Client: Which surface of the target does the binder cover?

Consultant: It covers a patch of a Chloroflexota mRNA interferase made mostly of loops, with some strand and a little helix. All structures and outcomes here are a structural model's predictions, plausible but not checked by experiment.

Client: Here is the target sequence: MARAPLRGEVWTVDLSPTRGDEQDLIRPAVVISSDSFNRSAAGLVMVLPVTRTRREIPFHVEVRPPEGGLRSTSYVLCDQIRTVAKERLGARRGEIAAMTMNRVAERLRVLLEL

The starting antibody Fv is: VH: EVQLQQSGPVLVKPGASVKISCKASGYTFTDYNMHWVRQSNGKSLEWIGRIIPYSGSTSYKHNFKDKASLTVDKSSSTAYMELHSLTSEDSAVYYCARRHLDYWGQGTTLTVSS VL: QAVVTQESALTTSPGETVTLTCRSSTGAVDDDLPANWVQEKPDHLFTGLIAGNTIRLPGVPARFSGSLIGDKAALTITGAQTEDEAIYFCALFSPDTIVFGGGTKLTVL

Here is the predicted structure of the unmutated complex.
């Protein structure tokens, strides 16, 4: 990987499970781990998947194009945190706005009681 | 180097069952889903199903649910597909393919002849 | 069930840029219905090229790229070579199934 991903960026990520009952899954995801963690020797990043499917769940944050390099209205799934190896990150799509990232952070604070 | 080595060609009569093997090497077998695909008349490809080797969990295309049975042997890094109640319409070349369809076996030709 | 439509055949010349397309009957190809691209060369030699619309798989030459054009997936070969003569399949990944297109025979003359 040419450079470490940054918090708030949207990347195409291979989210395919090694366990569970789901098929191969590649989709956009928002990086939520800190820039220092993303550069660390741990070789990991923490991400939230992005989907076009609206489920009307309070912890899903809407993102409208062209934000994050997304082509359609999409939803950041704050209740589905994933930690993945950096090798699972593909192409960078863009970055979500600071206001949107603040909304994501608020949802995570509630979910994690921080 | 990733390799998927399939068992040799099979000639059977209608009504028989056959078990096709796919031995994986060059990667951690349990980390990647395995798909099975067939190619009829050297043309169209049909997805049959997939197995998650770690758990043994399977998913099938609806028209193959009663035709195919997918299993794995983790100790030998081998995936298996058993095909039941064969008819001449099942004559095809059958392939295993790793997650994302990135690496494929060499194919197993199945001929069902009366 | 979705029908995945590809050009049946295309002809190009060495050094030219060619684009193959992939369309779904049930909706747009997008981030939630992504396309993978697979190459079939003679004697049943299958190789994955692109996953998730845009990700070039390891070992795939840089002349191959995947994209979305409108509601279709596209595979572009920039500077086609004679060894690129092959059949190219599009595969759409939905949550519980994979559907292949009929394949595009690319001839490089």
């Amino acid at each position: 990987m040419a450079r470490a991903p940054l918090r708030g960026e949207v990347w195409t990520v291979d989210l395919s499970p090694t366990r569970g009952d789901e098929q191969d899954l590649i989709r956009p995801a928002v990086v939520i781990s800190s820039d220092s963690f993303n550069r660390s020797a741990a070789g990991l990043v923490m991400v939230l998947p992005v989907t076009r499917t609206r489920r009307e769940i309070p912890f899903h944050v809407e993102v409208r194009p062209p934000e994050g390099g997304l082509r359609s209205t999409s939803y950041v799934l704050c209740d589905q945190i994933r930690t993945v190896a950096k090798e699972r990150l593909g192409a960078r799509r863009g970055e979500i706005a600071a206001m949107t990232m603040n909304r994501v952070a608020e949802r995570l604070r509630v979910l994690l009681e921080l | 180097e990733v390799q998927l080595q399939q068992s040799g060609p099979v000639l059977v009569k209608p009504g028989a069952s056959v078990k096709i093997s796919c031995k994986a090497s060059g990667y951690t077998f349990t980390d990647y889903n395995m798909h099975w695909v067939r190619q009829s008349n050297g043309k169209s490809l049909e997805w049959i199903g997939r197995i998650i080797p770690y758990s043994g969990s399977t998913s099938y295309k609806h028209n193959f649910k009663d035709k195919a049975s997918l299993t794995v042997d983790k100790s030998s890094s081998t995936a298996y597909m058993e095909l039941h109640s064969l008819t001449s319409e099942d004559s095809a070349v059958y392939y295993c393919a790793r997650r994302h369809l990135d690496y494929w076996g060499q194919g197993t030709t199945l001929t069902v002849s009366s | 069930q979705a029908v995945v439509t590809q050009e049946s055949a295309l002809t190009t010349s060495p050094g030219e840029t060619v684009t193959l397309t992939c369309r779904s009957s049930t909706g747009a190809v997008d981030d939630d219905l992504p396309a993978n691209w697979v190459q079939e060369k003679p004697d049943h030699l299958f190789t994955g090229l692109i996953a998730g619309n845009t990700i070039r798989l390891p070992g795939v030459p840089a002349r191959f790229s995947g994209s979305l054009i409108g509601d279709k997936a596209a595979l572009t070969i920039t500077g086609a070579q004679t060894e690129d003569e092959a059949i190219y399949f599009c595969a759409l990944f939905s949550p519980d199934t994979i559907v292949f297109g009929g394949g595009t025979k690319l001839t490089v003359l």

Consultant: H: and L: mark the binder's heavy and light chains, each numbered sequentially, and residues without a prefix are the target's. Each variant is compared with the template, the best design so far. The starting template has no reliable predicted pose.

Client: What do H:p.Asn33Asp and L:p.Asp96Thr do?

Consultant: The variant ranks worse. It adds a negative charge to CDR-H1 and removes one from CDR-L3, but neither design docks convincingly, so contacts cannot explain the result.

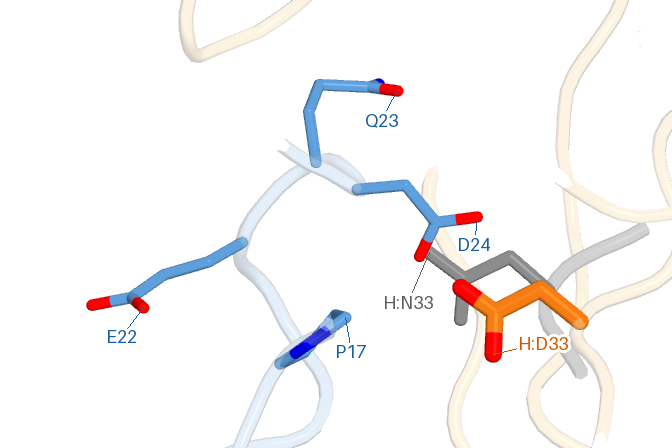
H:p.Asn33Asp is shown near Glu22, Gln23 and Asp24, with the old side chain gray, the new one orange and target residues blue. Dashes in these pictures mark polar contacts in a single prediction; the discussion ignores those that don't recur across predictions.

Client: What about H:p.Tyr54His, in CDR-H2, with L:p.Gly52Ala, in CDR-L2?

Consultant: That pair is inferior by the score. The placement remains uncertain, leaving no contacts to interpret, and the starting design stays the template.

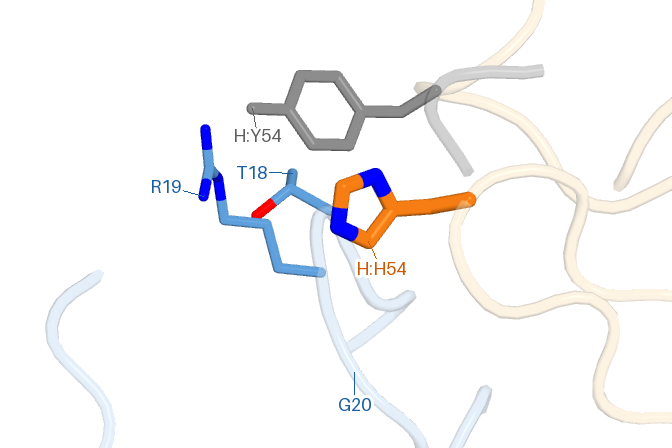
H:p.Tyr54His is drawn with Thr18, Arg19 and Gly20.

Client: And H:p.Asn33Leu, L:p.Pro34Gln and L:p.Ile55Leu together?

Consultant: Computed binding goes up, and this becomes the template. A credible pose appears, with H:Leu33 against Asp24 and L:Leu55, in CDR-L2, against Asp14 and Gly90. In CDR-L1, L:Gln34 rests on Leu25 and Ile26 and hydrogen-bonds to the Ile26 backbone, which a proline side chain cannot do. No single mutation can take the credit.

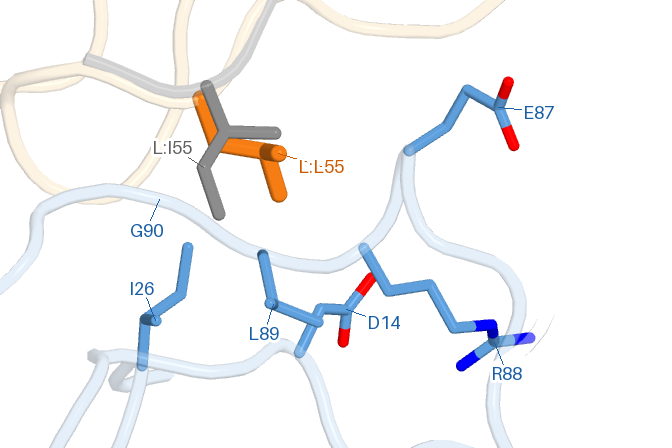
L:p.Ile55Leu is shown near Asp14, Ile26 and Gly90, with the old binder overlaid on the new pose.

Client: How does L:p.Thr54Asp fare?

Consultant: It ranks far better and is carried forward. This CDR-L2 threonine only rests on Ala91. Aspartate keeps that contact, hydrogen-bonds to Thr12 and the Ala91 backbone, and forms a salt bridge with Arg93. A short carboxylate seems well suited to hydrogen-bond donors beside a positive charge. The pose also shifts: L:Asp30 gains Arg52, L:Asp31 gains Arg27 and H:Tyr54 gains Arg19, while heavy-chain bonds to Asp14, Asp21 and Asp24 are lost.

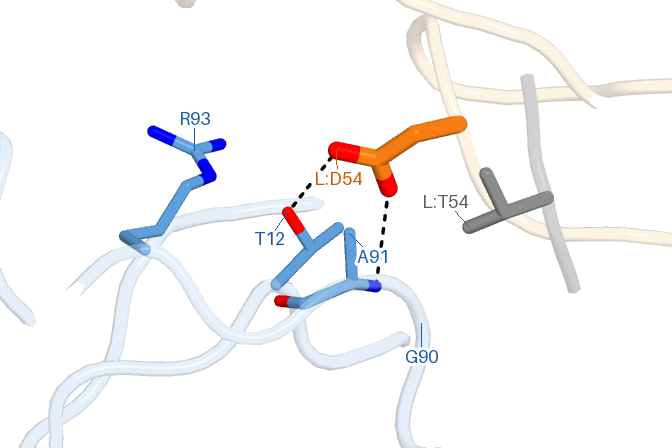
L:p.Thr54Asp appears with Thr12, Ala91 and Arg93.

Client: What happens with H:p.Tyr54Thr and H:p.Arg99Tyr?

Consultant: Computed binding goes down. Threonine loses the tyrosine's hydrogen bond to Arg19 and only grazes Asp21. In CDR-H3, the new tyrosine bonds to Ser16 but gives up the arginine's salt bridge with Asp24 and its bond to the Pro17 backbone. Either loss could be responsible.

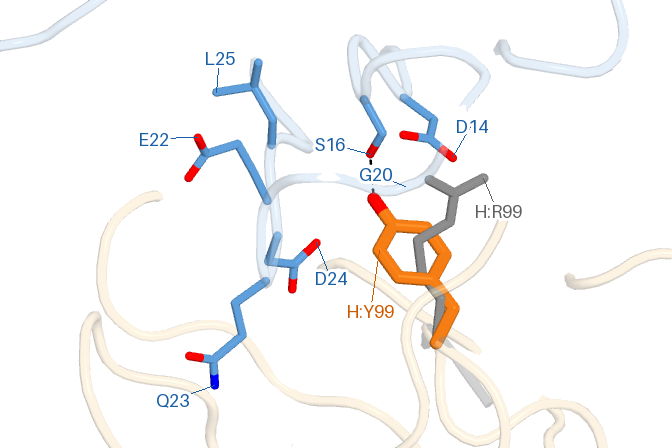
H:p.Arg99Tyr is drawn with Asp14, Ser16 and Asp24.

Client: Take L:p.Asp31Glu, L:p.Asp32Asn and L:p.Gly52Gln.

Consultant: The variant ranks far worse and has no dependable pose. In the template's CDR-L1, L:Asp31 pairs with Arg93, and L:Asp32 with Arg27 and Arg52. Lengthening one acid and neutralizing the other may disrupt that network, or glutamine may crowd the space by Thr12 and Ile26.

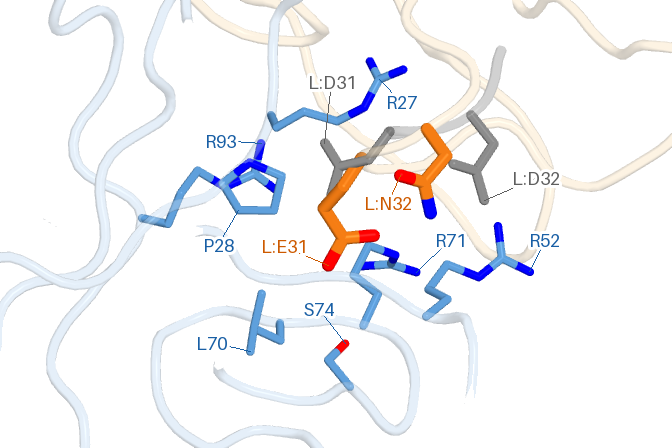
L:p.Asp31Glu and L:p.Asp32Asn are shown with Arg27, Pro28, Arg52 and Arg93.

Client: What of H:p.Leu33Tyr, L:p.Asp31Phe and L:p.Asp32Ser?

Consultant: They are far inferior by the score. The tyrosine gains contacts with Thr18, Glu22 and Gln23, the phenylalanine lies on Pro28 and Arg52, and the serine hydrogen-bonds to Arg52. But the salt bridges of both aspartates vanish, and L:Asp54 loses Arg93, though L:Asp30 picks it up. Neutral contacts seem a poor substitute for charge among these arginines.

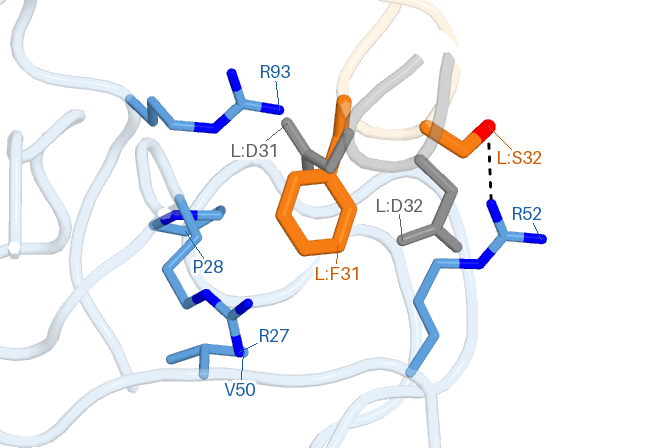
L:p.Asp31Phe and L:p.Asp32Ser appear with Arg27, Pro28, Arg52 and Arg93.

Client: And H:p.Tyr54Pro with L:p.Asp30Glu?

Consultant: This one ranks worse. Glutamate preserves the CDR-L1 salt bridge with Arg52, whereas proline drops the tyrosine's contacts with Arg19 and Asp21. That makes proline the likelier cause, though it is not isolated.

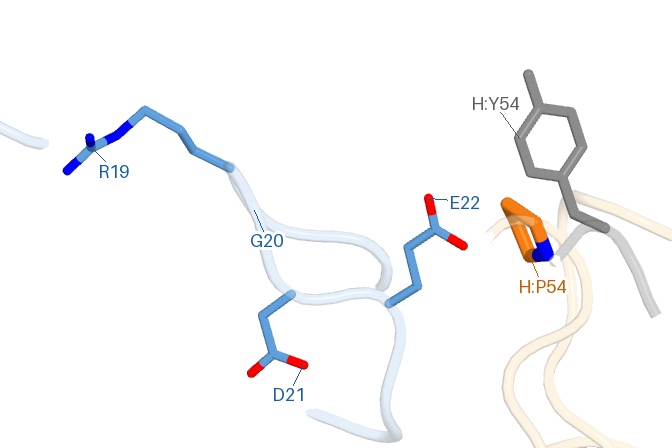
H:p.Tyr54Pro is drawn with Arg19, Gly20 and Asp21.

Client: How about H:p.Thr30Ile, L:p.Gln34Leu and L:p.Asp54Ser?

Consultant: Computed binding falls sharply, and the docking becomes unreliable. H:Thr30, in CDR-H1, only skims Arg19 and Gly20, so I suspect the light chain. Leucine cannot make the glutamine's bond to the Ile26 backbone, and serine lacks the aspartate's charge.

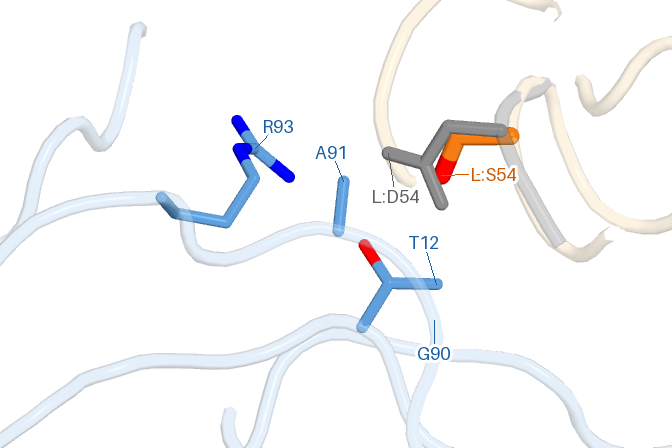
L:p.Asp54Ser is shown with Thr12, Ala91 and Arg93.

Client: What does H:p.Leu33Tyr do alongside L:p.Asp54Thr?

Consultant: The pair ranks far worse. Tyrosine bonds to the Glu22 backbone, but threonine keeps only the packing on Ala91, without the aspartate's hydrogen bonds or salt bridge. L:Asp30 also loses Arg52. This agrees with the earlier comparison of threonine and aspartate alone.

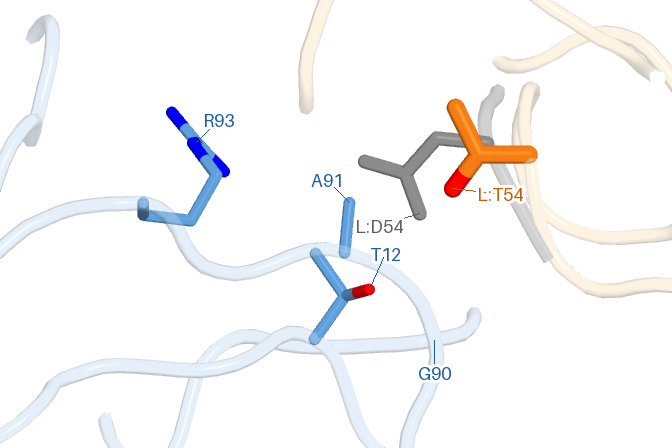
L:p.Asp54Thr appears with Thr12, Ala91 and Arg93.

Client: Consider H:p.Tyr54Arg, H:p.Arg99Thr and L:p.Leu55Met.

Consultant: By the score, that is far inferior. Methionine extends the leucine's Asp14 contact to Thr12, Val13, Ile26 and Gly90, yet neighboring L:Asp54 loses its bonds to Ala91 and Arg93. H:Thr99 cannot form the Asp24 salt bridge, and H:Arg54 bonds to the Thr18 backbone instead of Arg19. Wider packing apparently does not repay those losses.

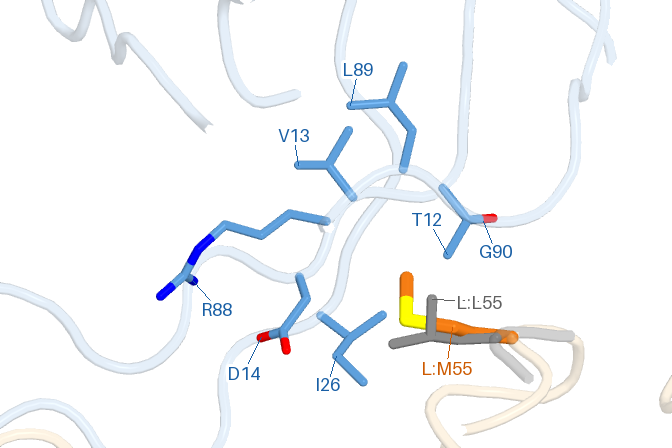
L:p.Leu55Met is drawn with Thr12, Val13, Asp14, Ile26 and Gly90.

Client: And H:p.Leu33Asn with L:p.Gly52Ile?

Consultant: Computed binding drops a long way, and no trustworthy pose remains. The template's leucine just brushes Asp24, and its glycine just brushes Thr12 and Ile26, so lost contacts explain little. Isoleucine may not fit in the glycine's place, but the asparagine could matter too.

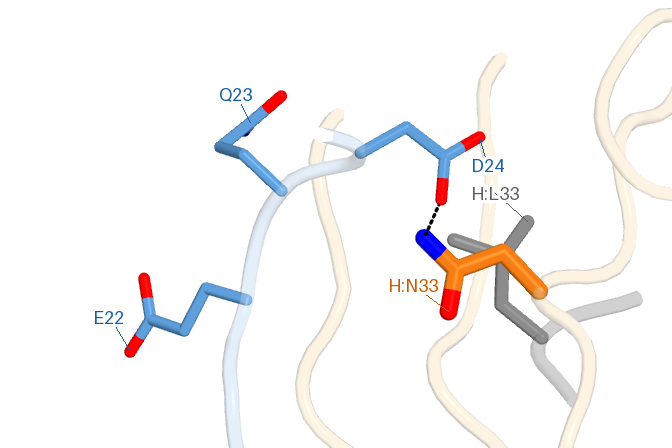
H:p.Leu33Asn is shown with Glu22, Gln23 and Asp24.

Client: What about L:p.Leu55Asn alone?

Consultant: It ranks far worse. Leucine sits against Asp14, whereas asparagine touches Ile26 and hydrogen-bonds to Thr12. The pose moves, L:Asp54 loses Thr12, and L:Asp31 loses its backbone bond to Arg27. The new hydrogen bond seems to come at its neighbor's expense.

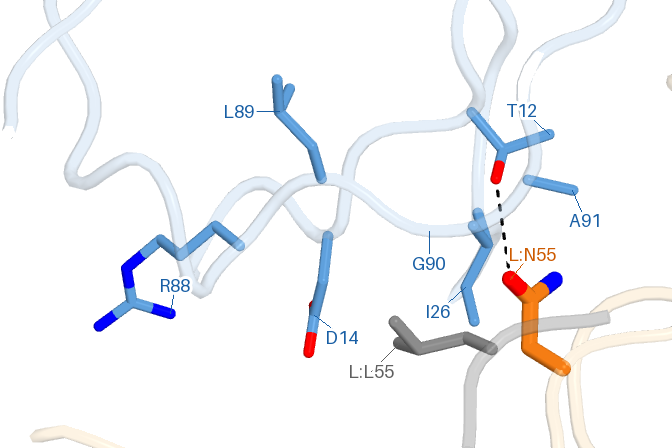
L:p.Leu55Asn appears with Thr12, Asp14 and Ile26.

Client: And L:p.Asp54Tyr?

Consultant: Computed binding goes down steeply. The ring still lies on Thr12 and Ala91, but the hydrogen bonds and the Arg93 salt bridge disappear, and L:Leu55 leaves Asp14. Filling this site is evidently no substitute for matching its polar groups.

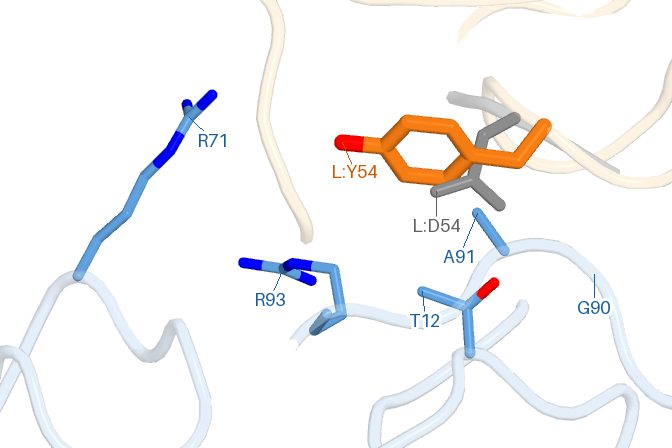
L:p.Asp54Tyr is drawn with Thr12, Ala91 and Arg93.

Client: How do H:p.Leu33Val, H:p.Ser55Asp and L:p.Leu55Val compare?

Consultant: They are far inferior by the score. H:Val33 grazes Ser16 and Pro17, H:Asp55 gives CDR-H2 a contact with Arg19, and L:Val55 touches Ile26 instead of Asp14. The binder shifts, and L:Asp54 loses its bonds to Thr12 and Ala91. That resembles the L:Asn55 variant, suggesting that leucine helps position its neighbor.

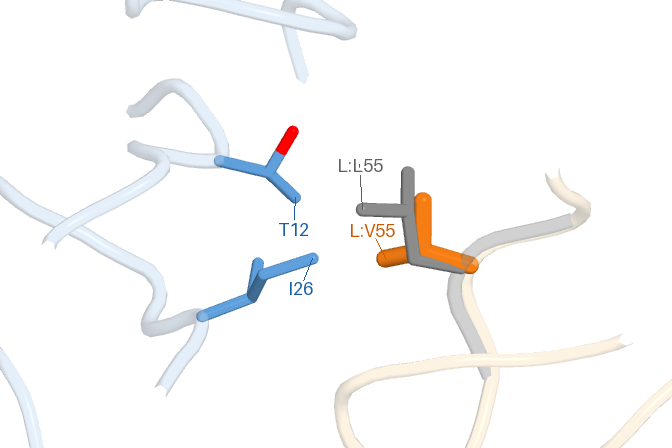
L:p.Leu55Val is shown with Thr12 and Ile26, with the old binder overlaid on the new pose.

Client: What comes of H:p.Arg50Ser and L:p.Asp96Lys?

Consultant: The variant ranks better and becomes the template. In CDR-H2, the arginine hardly reaches Gln23, while serine hydrogen-bonds to it, as H:Ser59 now does too. The smaller residue may make room for Gln23. The lysine only brushes Gln23, where aspartate had no lasting contact, but its contribution cannot be separated. L:Gln34 and L:Phe93 gain packing on Leu25. H:Tyr54 loses Arg19 and L:Asp54 loses Arg93, so neither contact looks indispensable.

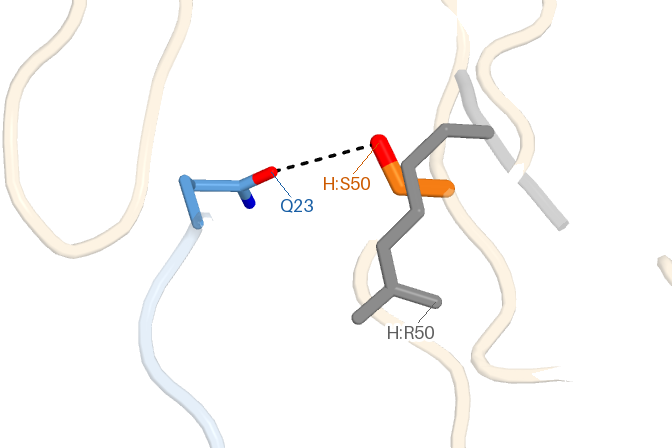
H:p.Arg50Ser is drawn with Gln23.

Client: What does L:p.Ser94Tyr do?

Consultant: Computed binding declines greatly. This CDR-L3 serine lightly touches Gln23 and Leu25, and tyrosine only skims Gln23. The pose shifts, and H:Leu33, H:Ser50 and H:Ser59 all lose their contacts with Gln23. The bulky ring probably disturbs how that loop is seated.

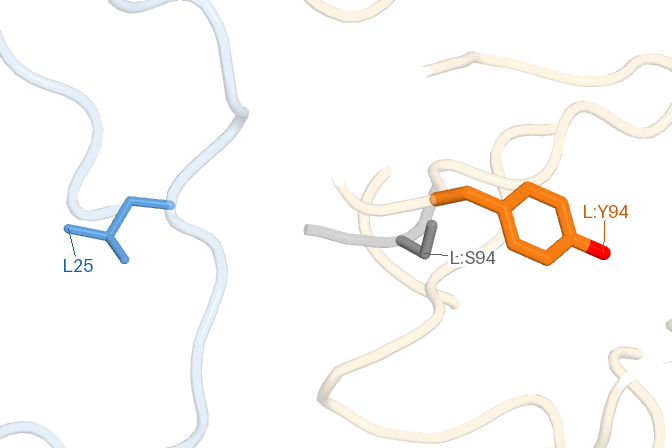
L:p.Ser94Tyr appears with Leu25.

Client: And L:p.Gln34Val?

Consultant: It ranks far worse, with no convincing pose. Glutamine packs against Leu25 and Ile26 and bonds to the Ile26 backbone, while valine is shorter and has no polar group. Designs with proline or leucine here also dock unreliably, which suggests that the hydrogen bond matters.

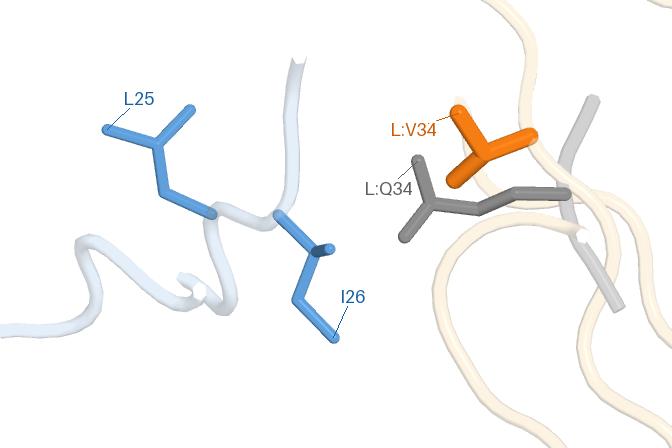
L:p.Gln34Val is shown with Leu25 and Ile26.

Client: Which design is best overall?

Consultant: It is the template carrying H:p.Asn33Leu, H:p.Arg50Ser, L:p.Pro34Gln, L:p.Thr54Asp, L:p.Ile55Leu and L:p.Asp96Lys. It ranks far better than the start, and its interface is predicted with confidence.

Its sequence is: VH: EVQLQQSGPVLVKPGASVKISCKASGYTFTDYLMHWVRQSNGKSLEWIGSIIPYSGSTSYKHNFKDKASLTVDKSSSTAYMELHSLTSEDSAVYYCARRHLDYWGQGTTLTVSS VL: QAVVTQESALTTSPGETVTLTCRSSTGAVDDDLQANWVQEKPDHLFTGLIAGNDLRLPGVPARFSGSLIGDKAALTITGAQTEDEAIYFCALFSPKTIVFGGGTKLTVL

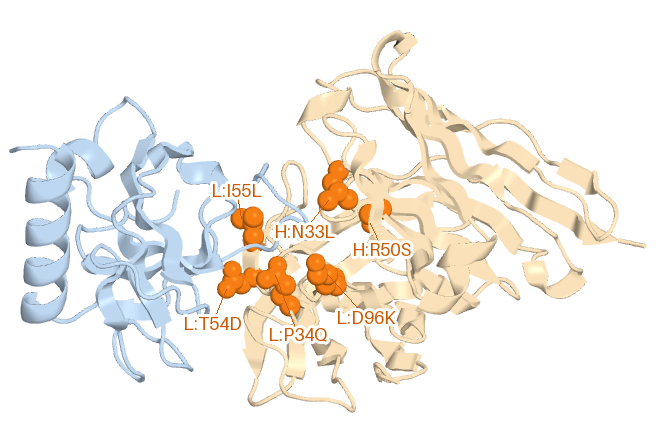
The whole final complex shows the target in pale blue, the binder in pale orange and side chains that differ from the start as orange spheres.

Client: So what does this target want from a binder?

Consultant: The predictions favor three light-chain residues most clearly, each supported by single mutations. L:Asp54 offers a short acid to Thr12 and the Ala91 backbone, L:Leu55 packs against Asp14 and Gly90, and L:Gln34 reaches the Ile26 backbone with its amide.

With less direct evidence, they favor aspartates at L:30, L:31 and L:32, facing Arg52, Arg27 and Arg93, and a positive H:Arg99 opposite Asp24, despite nearby Arg88. Small hydroxyl side chains at H:50 and H:59 bond to Gln23, with H:Leu33 packed alongside. H:His100 bonds to Asp14, and L:Phe93 and L:Pro95 cover Leu25, though none of these three is varied.

They disfavor neutral replacements for L:Asp54 or L:Asp32, nonpolar ones for L:Gln34, a polar or shorter residue at L:55, and bulk at L:94 and probably L:52. Extra packing tends not to help when it costs the surrounding hydrogen bonds and salt bridges.